Interviewer: The target is a putative transcriptional regulator from Bacillaceae, and the binder is a 79-residue minibinder.

The target sequence is MFTISEVARETGFTAHTLRYYEKIGLLSSPIRHGGKRLYTAGDIRLLQFMKVLKNTGMSLEEIQEFLLDGCLLESEDSEQERTLKVQKRMNILQKHLLTLEQQRKEIEMVIQLTEEKLETYQEMLDGGRKNER

The starting binder is SGEEEARQQLIRELGEAIRALEREIRELERQLAQDAEDIDGGDGDVDAMMREEERSDKLRHAQASLQRSRAALFLAQLP

The predicted pose of the binder on its target:
Amino acid sequence: MFTISEVARETGFTAHTLRYYEKIGLLSSPIRHGGKRLYTAGDIRLLQFMKVLKNTGMSLEEIQEFLLDGCLLESEDSEQERTLKVQKRMNILQKHLLTLEQQRKEIEMVIQLTEEKLETYQEMLDGGRKNER
Amino acid sequence: SGEEEARQQLIRELGEAIRALEREIRELERQLAQDAEDIDGGDGDVDAMMREEERSDKLRHAQASLQRSRAALFLAQLP
Repeated sequence: MFTISEVARETGFTAHTLRYYEKIGLLSSPIRHGGKRLYTAGDIRLLQFMKVLKNTGMSLEEIQEFLLDGCLLESEDSEQERTLKVQKRMNILQKHLLTLEQQRKEIEMVIQLTEEKLETYQEMLDGGRKNER
Repeated sequence: SGEEEARQQLIRELGEAIRALEREIRELERQLAQDAEDIDGGDGDVDAMMREEERSDKLRHAQASLQRSRAALFLAQLP
């Protein structure tokens, strides 16, 4: 079990943000002991995963779709209701994939330019050796 | 040459992307400053807190894209 201060340290979220996430139901209600909030190792892993998703471009609202409406197989959902849930999740993932592809393209451009400059400079070194002959 | 013309075109495109990102970042920073003034220190409206979180995420992503675009521009301009 972990205090809110320990969770904040391990996840990089502020205590204010963690209380906000609890208020909106994104985190399970923590066990309270002596008025203190206590969190599980599972809560820390969830928050670390959320941090990765947010850092790569998924909004808090989009993350909530997966966490708060998580069971696609609710026995009381109609086939139409399940279809709408799946379609919404697919739209979120498709948008996220486009965001990741843009990030990948930006990184690949820097890699390619770096490789081209290395080749240019290697040719300068090789040209220097030919002149020494 | 074709290679120099392509390089100059890339430099122009990167410059345009950088200026667009700089505009977006300035606007996000202005909005976040307004958000901070609208939230009274801890009992703010849930919707206002969600907007602040979303804008902070967008700012982080725009800053990362700006850094990568600036790196690409630097490399493209090296002799």

What does the site look like?

Designer: It is mostly helical. The target offers His16, Tyr20, Tyr21 and Lys23 at one end, Lys54 through Leu60 in the middle, then Glu106 and a largely hydrophobic stretch leading to Lys117. The binder's second helix makes most of the contacts. Every structure and outcome here is a computed prediction, with no laboratory measurement behind it.

Interviewer: Call the best design so far the template. How does the starting one fare with V46A+D57R+A71F+L75F?

Designer: That candidate ranks far worse, with no reliable placement on the target. Binder Asp57 normally forms a salt bridge with target Lys54, which arginine would probably repel. Phenylalanines may also crowd the spots where binder Ala71 meets target Val110 and binder Leu75 meets target Leu113 and Thr114. No single mutation can be blamed.

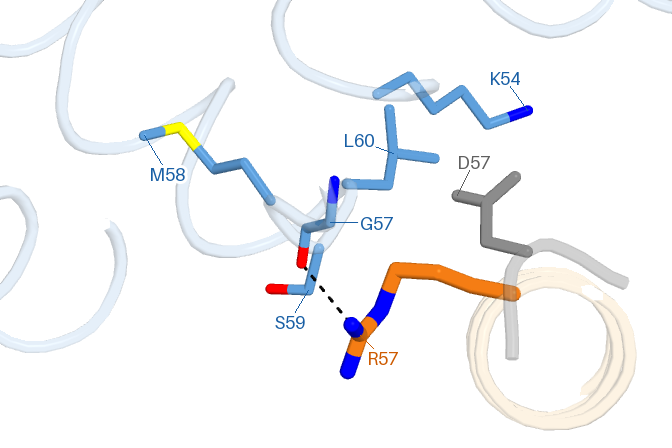
D57R is shown near target Lys54 and Leu60, with the old side chain gray, the new one orange and target residues blue. In every panel, a dashed line is a polar contact in that particular model; the text counts only contacts that most of the models share.

Interviewer: What about M49E+S65Q?

Designer: It ranks worse. Glutamate keeps methionine's contact with target Tyr20 and adds a salt bridge to target Lys23, while glutamine preserves serine's hydrogen bond to target Glu106. The contacts don't explain the decline.

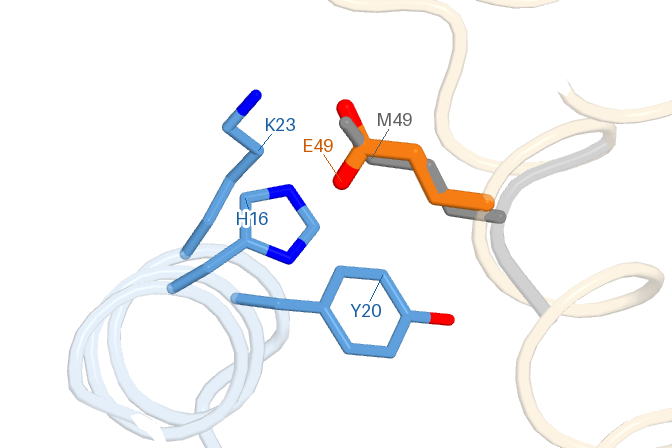
M49E is shown with target His16, Tyr20 and Lys23.

Interviewer: And L14I+M50N+S65Y+L78N?

Designer: This set is predicted to be very harmful, and the binder's position becomes uncertain. Binder Leu14 and Met50 only graze the target, so likelier causes are a bulky tyrosine beside target Glu106, or losing the leucine that rests against target Lys117.

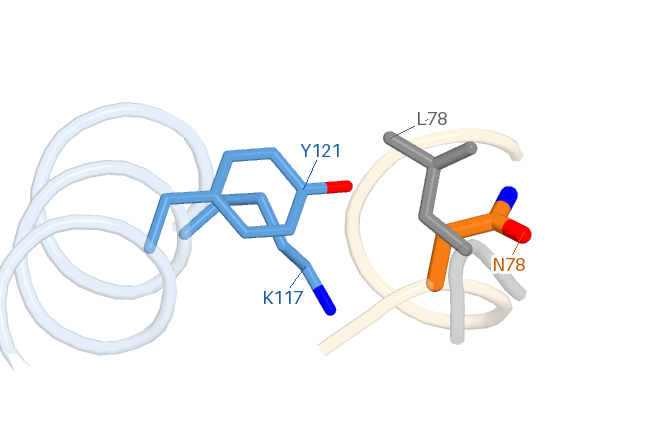
L78N is overlaid on the template's pose near target Lys117 and Tyr121.

Interviewer: How does E53W+D57V+R68F+L75I do?

Designer: It ranks far worse, and no convincing complex emerges. In the template, binder Glu53 and Asp57 pair with target Lys54, and binder Arg68 with target Glu106. Making them all hydrophobic plausibly leaves those target charges without partners.

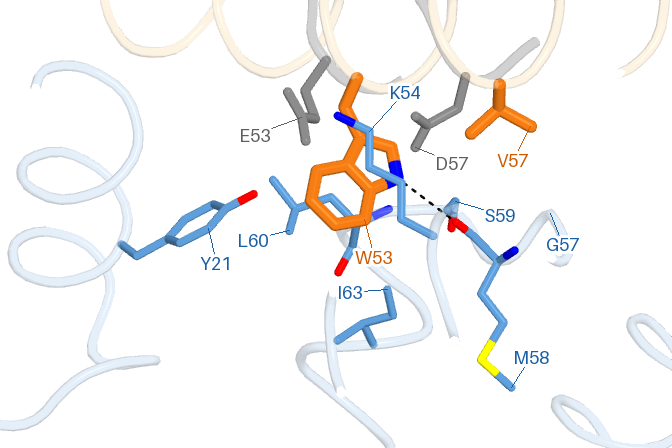
E53W+D57V is shown with target Tyr21, Lys54 and Leu60.

Interviewer: What happens with E53D+H61M?

Designer: The candidate is predicted to bind more tightly and becomes the template. The shorter aspartate keeps the hydrogen bond to target Tyr21 and the salt bridge to target Lys54. Methionine gives up histidine's hydrogen bonds to the target backbone but still lies against target Thr56 and Gly57. Elsewhere, binder Met49 reaches target His16, and binder Arg60 meets target Asn55. A flexible nonpolar side chain may suit position 61, though either mutation could be responsible.

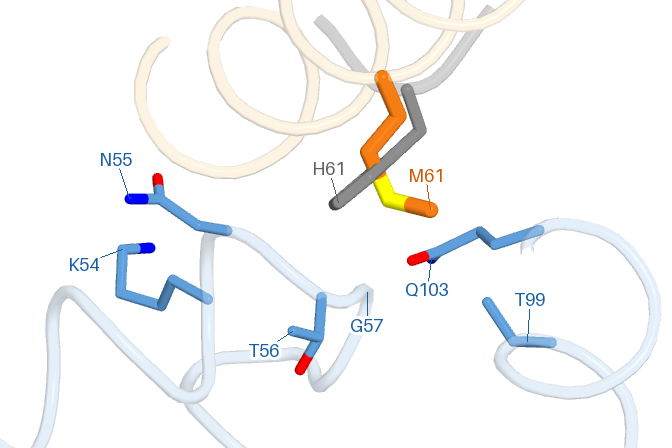
H61M is shown with target Asn55, Thr56, Gly57 and Gln103.

Interviewer: Take E16R+M49Q+E52R+M61H.

Designer: Weaker binding is predicted. Arginine at binder position 52 loses the hydrogen bond to target His16, and the restored histidine touches only target Thr56, without its former backbone bonds. Binder Asp53 also loses its bond to target Tyr21. Any of these losses might contribute, whereas binder position 16 stays out of steady contact.

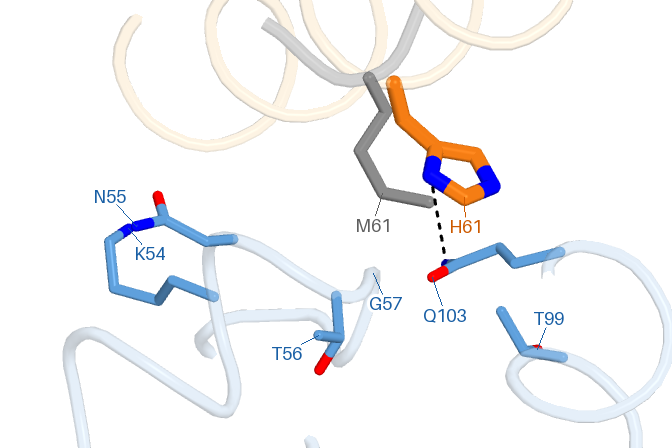
M61H is shown beside target Thr56 and Gly57.

Interviewer: Where does D57Y+R68Y+L75E+L78F land?

Designer: It ranks far worse, with no dependable binding arrangement. The tyrosines remove charged partners for target Lys54 and Glu106, and glutamate puts a charge where leucine nestles against target Leu113. Both charge pairing and hydrophobic packing probably suffer.

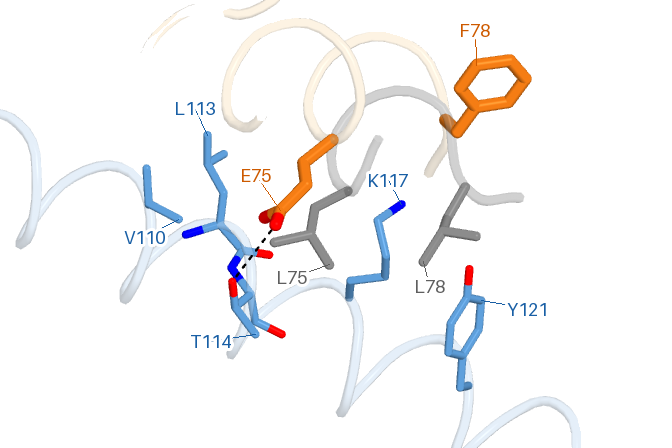
L75E+L78F is shown with target Leu113, Thr114 and Lys117.

Interviewer: What of M50R+R60Y+S69H+L73A?

Designer: Together they are predicted to be helpful, and all carry forward. Binder Tyr60 stays against target Asn55 without arginine's positive charge near target Lys51, which may relieve repulsion. Binder His69 adds a contact with target Glu106. The gain comes even though binder position 50 eases away from target Tyr20 and binder Leu10 loses target Met109. Position 73 has no lasting contact either way.

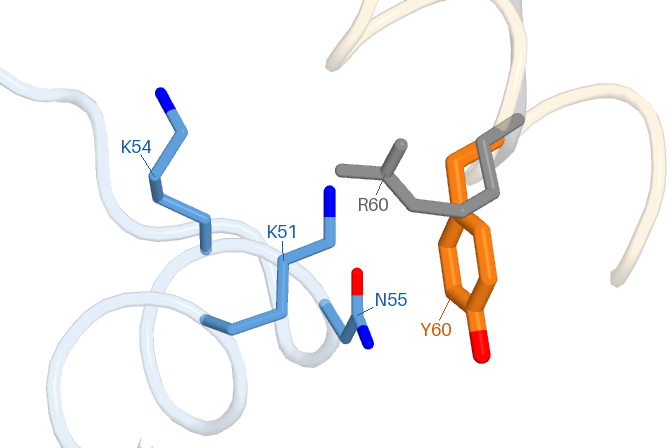
R60Y is shown with target Lys51, Lys54 and Asn55.

Interviewer: How about D53L+S65K?

Designer: That candidate is predicted to bind much more weakly. Leucine touches target Thr17 and Tyr20, but cannot reproduce aspartate's hydrogen bond to target Tyr21 or its salt bridge to target Lys54. Binder Glu52 also loses its bond to target His16. Lysine does pair with target Glu106, so the broken polar network seems the likelier cause.

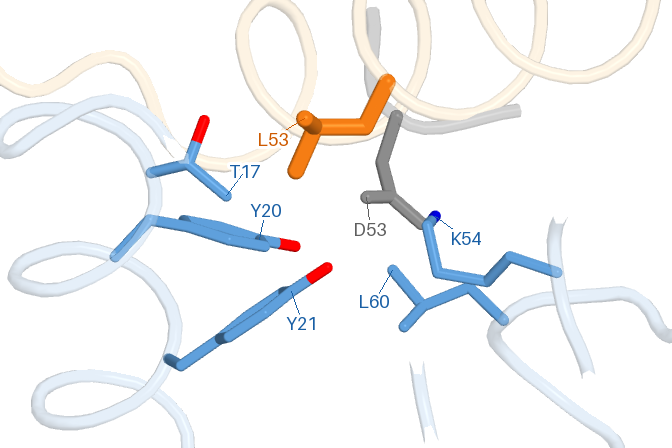
D53L is shown among target Thr17, Tyr20, Tyr21 and Lys54.

Interviewer: And D57G+S65R+A72Y+P79D?

Designer: It ranks worse. Arginine forms a salt bridge with target Glu106, and tyrosine extends alanine's contact with target Met109 to target Leu113. However, glycine abandons the salt bridge to target Lys54 and may destabilize the helix, while the binder's tail loses its backbone hydrogen bond to target Tyr121.

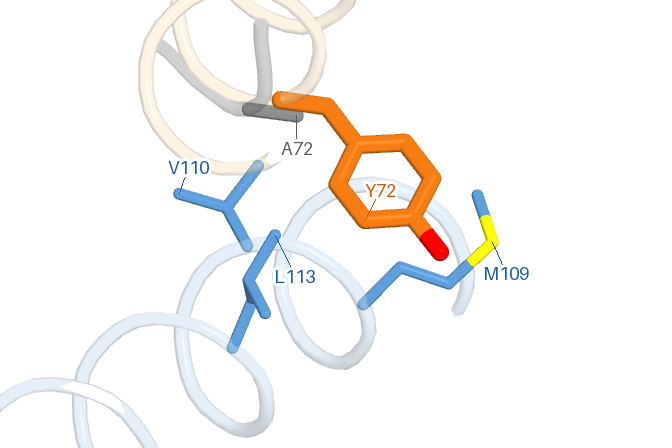
A72Y is shown with target Met109, Val110 and Leu113.

Interviewer: What does G44W+S65A+A72F+P79Q do?

Designer: The combination is predicted to be very harmful. Alanine cannot make serine's hydrogen bond to target Glu106, the tail again loses its bond to target Tyr121, and tryptophan merely brushes the target. Phenylalanine covers target Met109 and Leu113, so added hydrophobic contact is evidently no guarantee of a better rank.

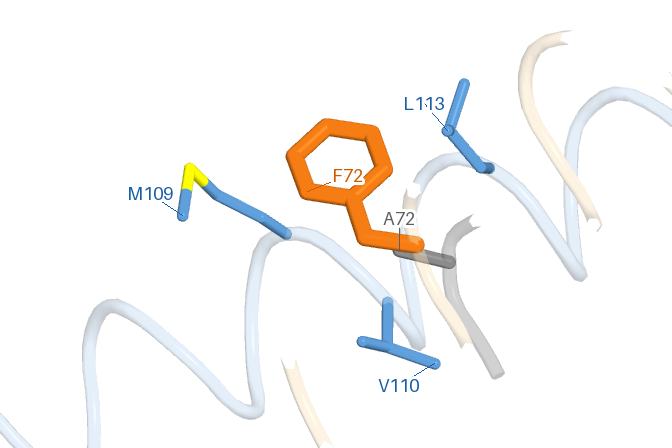
A72F is shown beside target Met109, Val110 and Leu113.

Interviewer: Consider L14Y+L78E.

Designer: It ranks about the same, so the template stays. Tyrosine on the binder's first helix settles against target Met109 and Leu113, where leucine hardly reaches, while glutamate loses the packing and backbone bond at target Lys117. The effects may cancel, or both may be small.

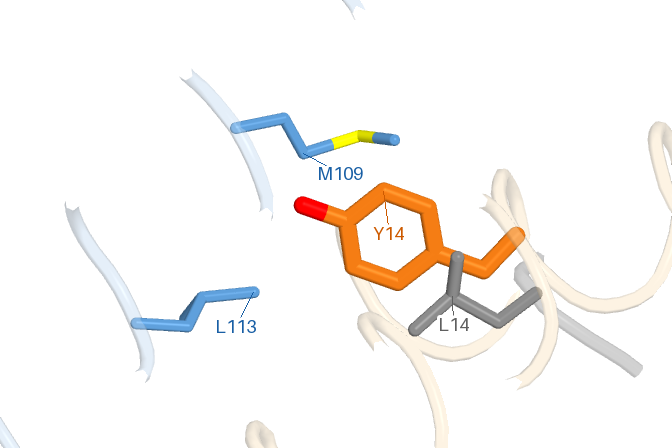
L14Y is shown with target Met109 and Leu113.

Interviewer: What comes of D40R+G44D+M49L+L78G?

Designer: This candidate ranks better and is the new template. Asp44, in the binder's connecting loop, makes a salt bridge with target Lys23 that glycine cannot. Binder Leu49 keeps the contact with target Tyr20, and binder Arg40 has no stable partner. Binder Gly78 retains the backbone bond to target Lys117, which now also meets binder Leu75 and Gln77, while binder Pro79 reaches target Met124. The new charge pair and the resettled tail could both contribute.

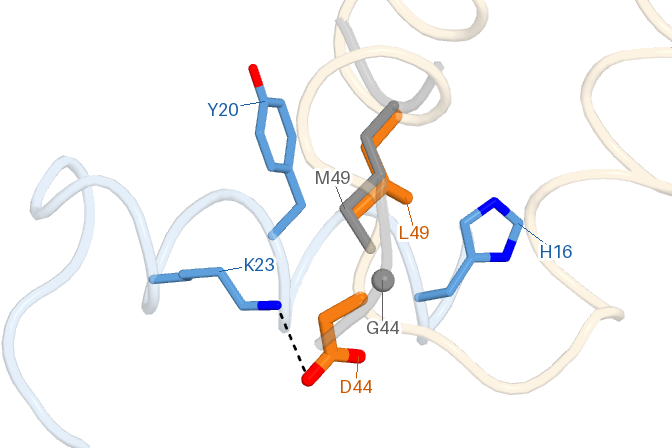
M49L+G44D is shown with target His16, Tyr20 and Lys23.

Interviewer: How does E52H+Y60R compare?

Designer: It is predicted to bind more weakly. Histidine loses glutamate's hydrogen bond and packing with target His16. Arginine hydrogen-bonds to target Asn55 and the backbone of target Lys54, but brings positive charge back beside target Lys51. Either mutation could account for the drop.

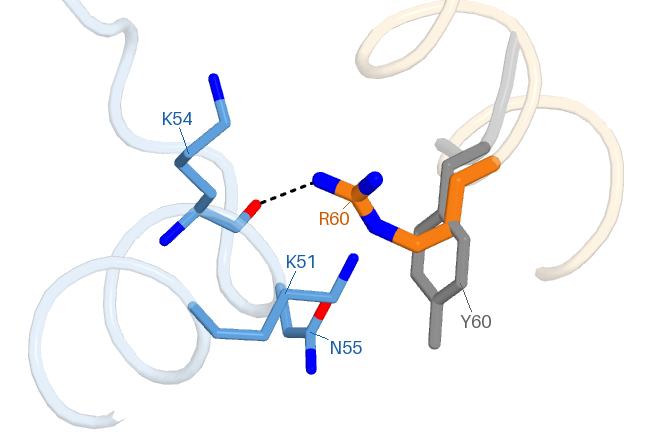
Y60R is shown near target Lys51, Lys54 and Asn55.

Interviewer: And V46M+H69Y?

Designer: The pair is predicted to be harmless, but offers no clear gain and isn't kept. Methionine rests on target Tyr20 and Lys23, which valine only skims, and tyrosine adds target Met109 to histidine's contact with target Glu106. Extra packing here apparently matters little.

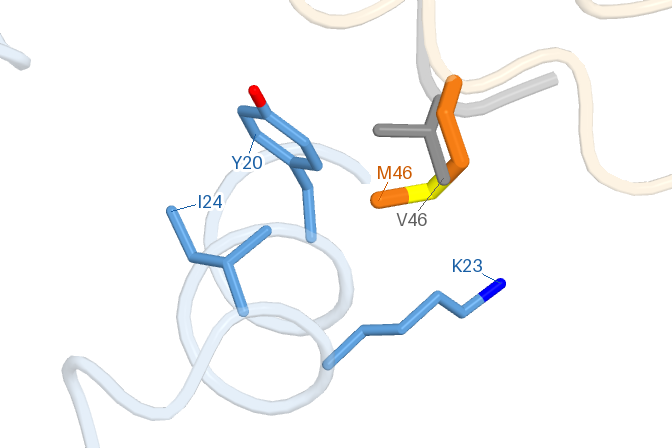
V46M is shown with target Tyr20, Lys23 and Ile24.

Interviewer: What about D57V+Y60N?

Designer: That one ranks worse. Valine touches target Lys54 and Gly57 but cannot form aspartate's salt bridge. Asparagine trades the ring's packing against target Asn55 for a hydrogen bond. Losing the charge pair is a plausible cause, consistent with the other replacements of binder Asp57, though none isolates it.

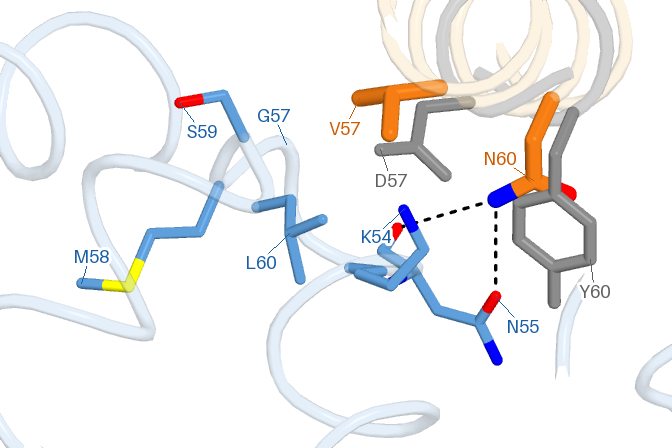
D57V+Y60N is shown with target Lys54, Asn55 and Gly57.

Interviewer: How does I39L+D44K+R50I+L75D fare?

Designer: Much weaker binding is predicted, and the binder cannot be placed with confidence. Lysine would face target Lys23 with a like charge, and aspartate would replace the leucine lying across target Leu113, Thr114 and Lys117. Repulsion and the cost of burying a charge are reasonable suspects.

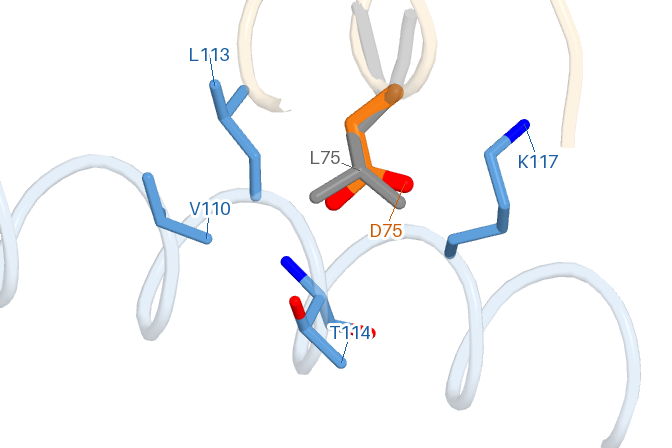
L75D is overlaid on the template's pose near target Leu113, Thr114 and Lys117.

Interviewer: What happens with D44G+E52R+D53E+Y60R?

Designer: It ranks far worse. Glycine gives up the salt bridge to target Lys23, binder Arg52 scarcely reaches target His16, and binder Arg60 exchanges packing on target Asn55 for a bond to the backbone of target Lys54. Binder Glu53 keeps aspartate's partners, suggesting that the damage lies mainly with the other mutations.

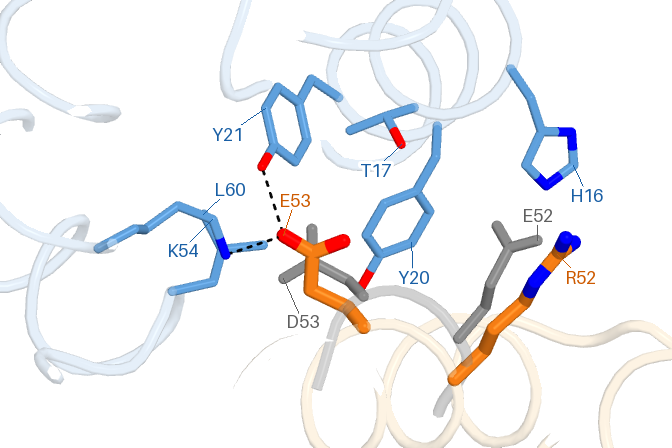
D53E+E52R is shown with target His16, Tyr20, Tyr21 and Lys54.

Interviewer: Which design is best overall?

Designer: The one combining E53D+H61M, M50R+R60Y+S69H+L73A and D40R+G44D+M49L+L78G. It ranks far better than the start, and its interface is predicted with confidence.

Its sequence is SGEEEARQQLIRELGEAIRALEREIRELERQLAQDAEDIRGGDDDVDALRREDERSDKLYMAQASLQRHRAAAFLAQGP

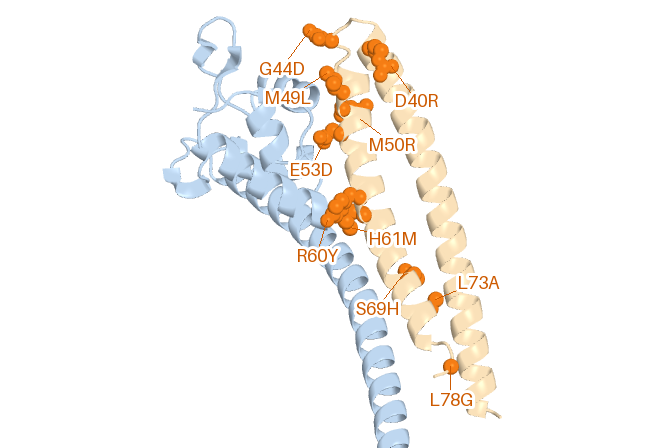
The whole final complex is shown with the target pale blue, the binder pale orange and side chains that differ from the start as orange spheres.

Interviewer: So what does this target want from a binder?

Designer: The predictions favor acidic side chains facing its lysines and nearby polar groups. Binder Asp53 and Asp57 pair with target Lys54, the former also bonding to target Tyr21. Binder Asp44 pairs with target Lys23, and binder Glu52 bonds to target His16. In the middle, they favor uncharged packing, with binder Tyr60 on target Asn55 and binder Met61 on target Thr56 and Gly57.

Farther along, the favored designs keep binder Ser65 and Arg68 against target Glu106, small alanines at binder positions 71 and 72, and hydrophobic binder Leu75 against target Leu113. The tail can hold target Lys117 through its backbone, and binder position 49 stays nonpolar against target Tyr20.

Because the mutations come in groups, these individual preferences are inferences. Still, the predictions argue against removing those acids, putting positive charge near target Lys51, placing a charge at binder position 75, or replacing binder Ser65, even when the replacement gains a salt bridge.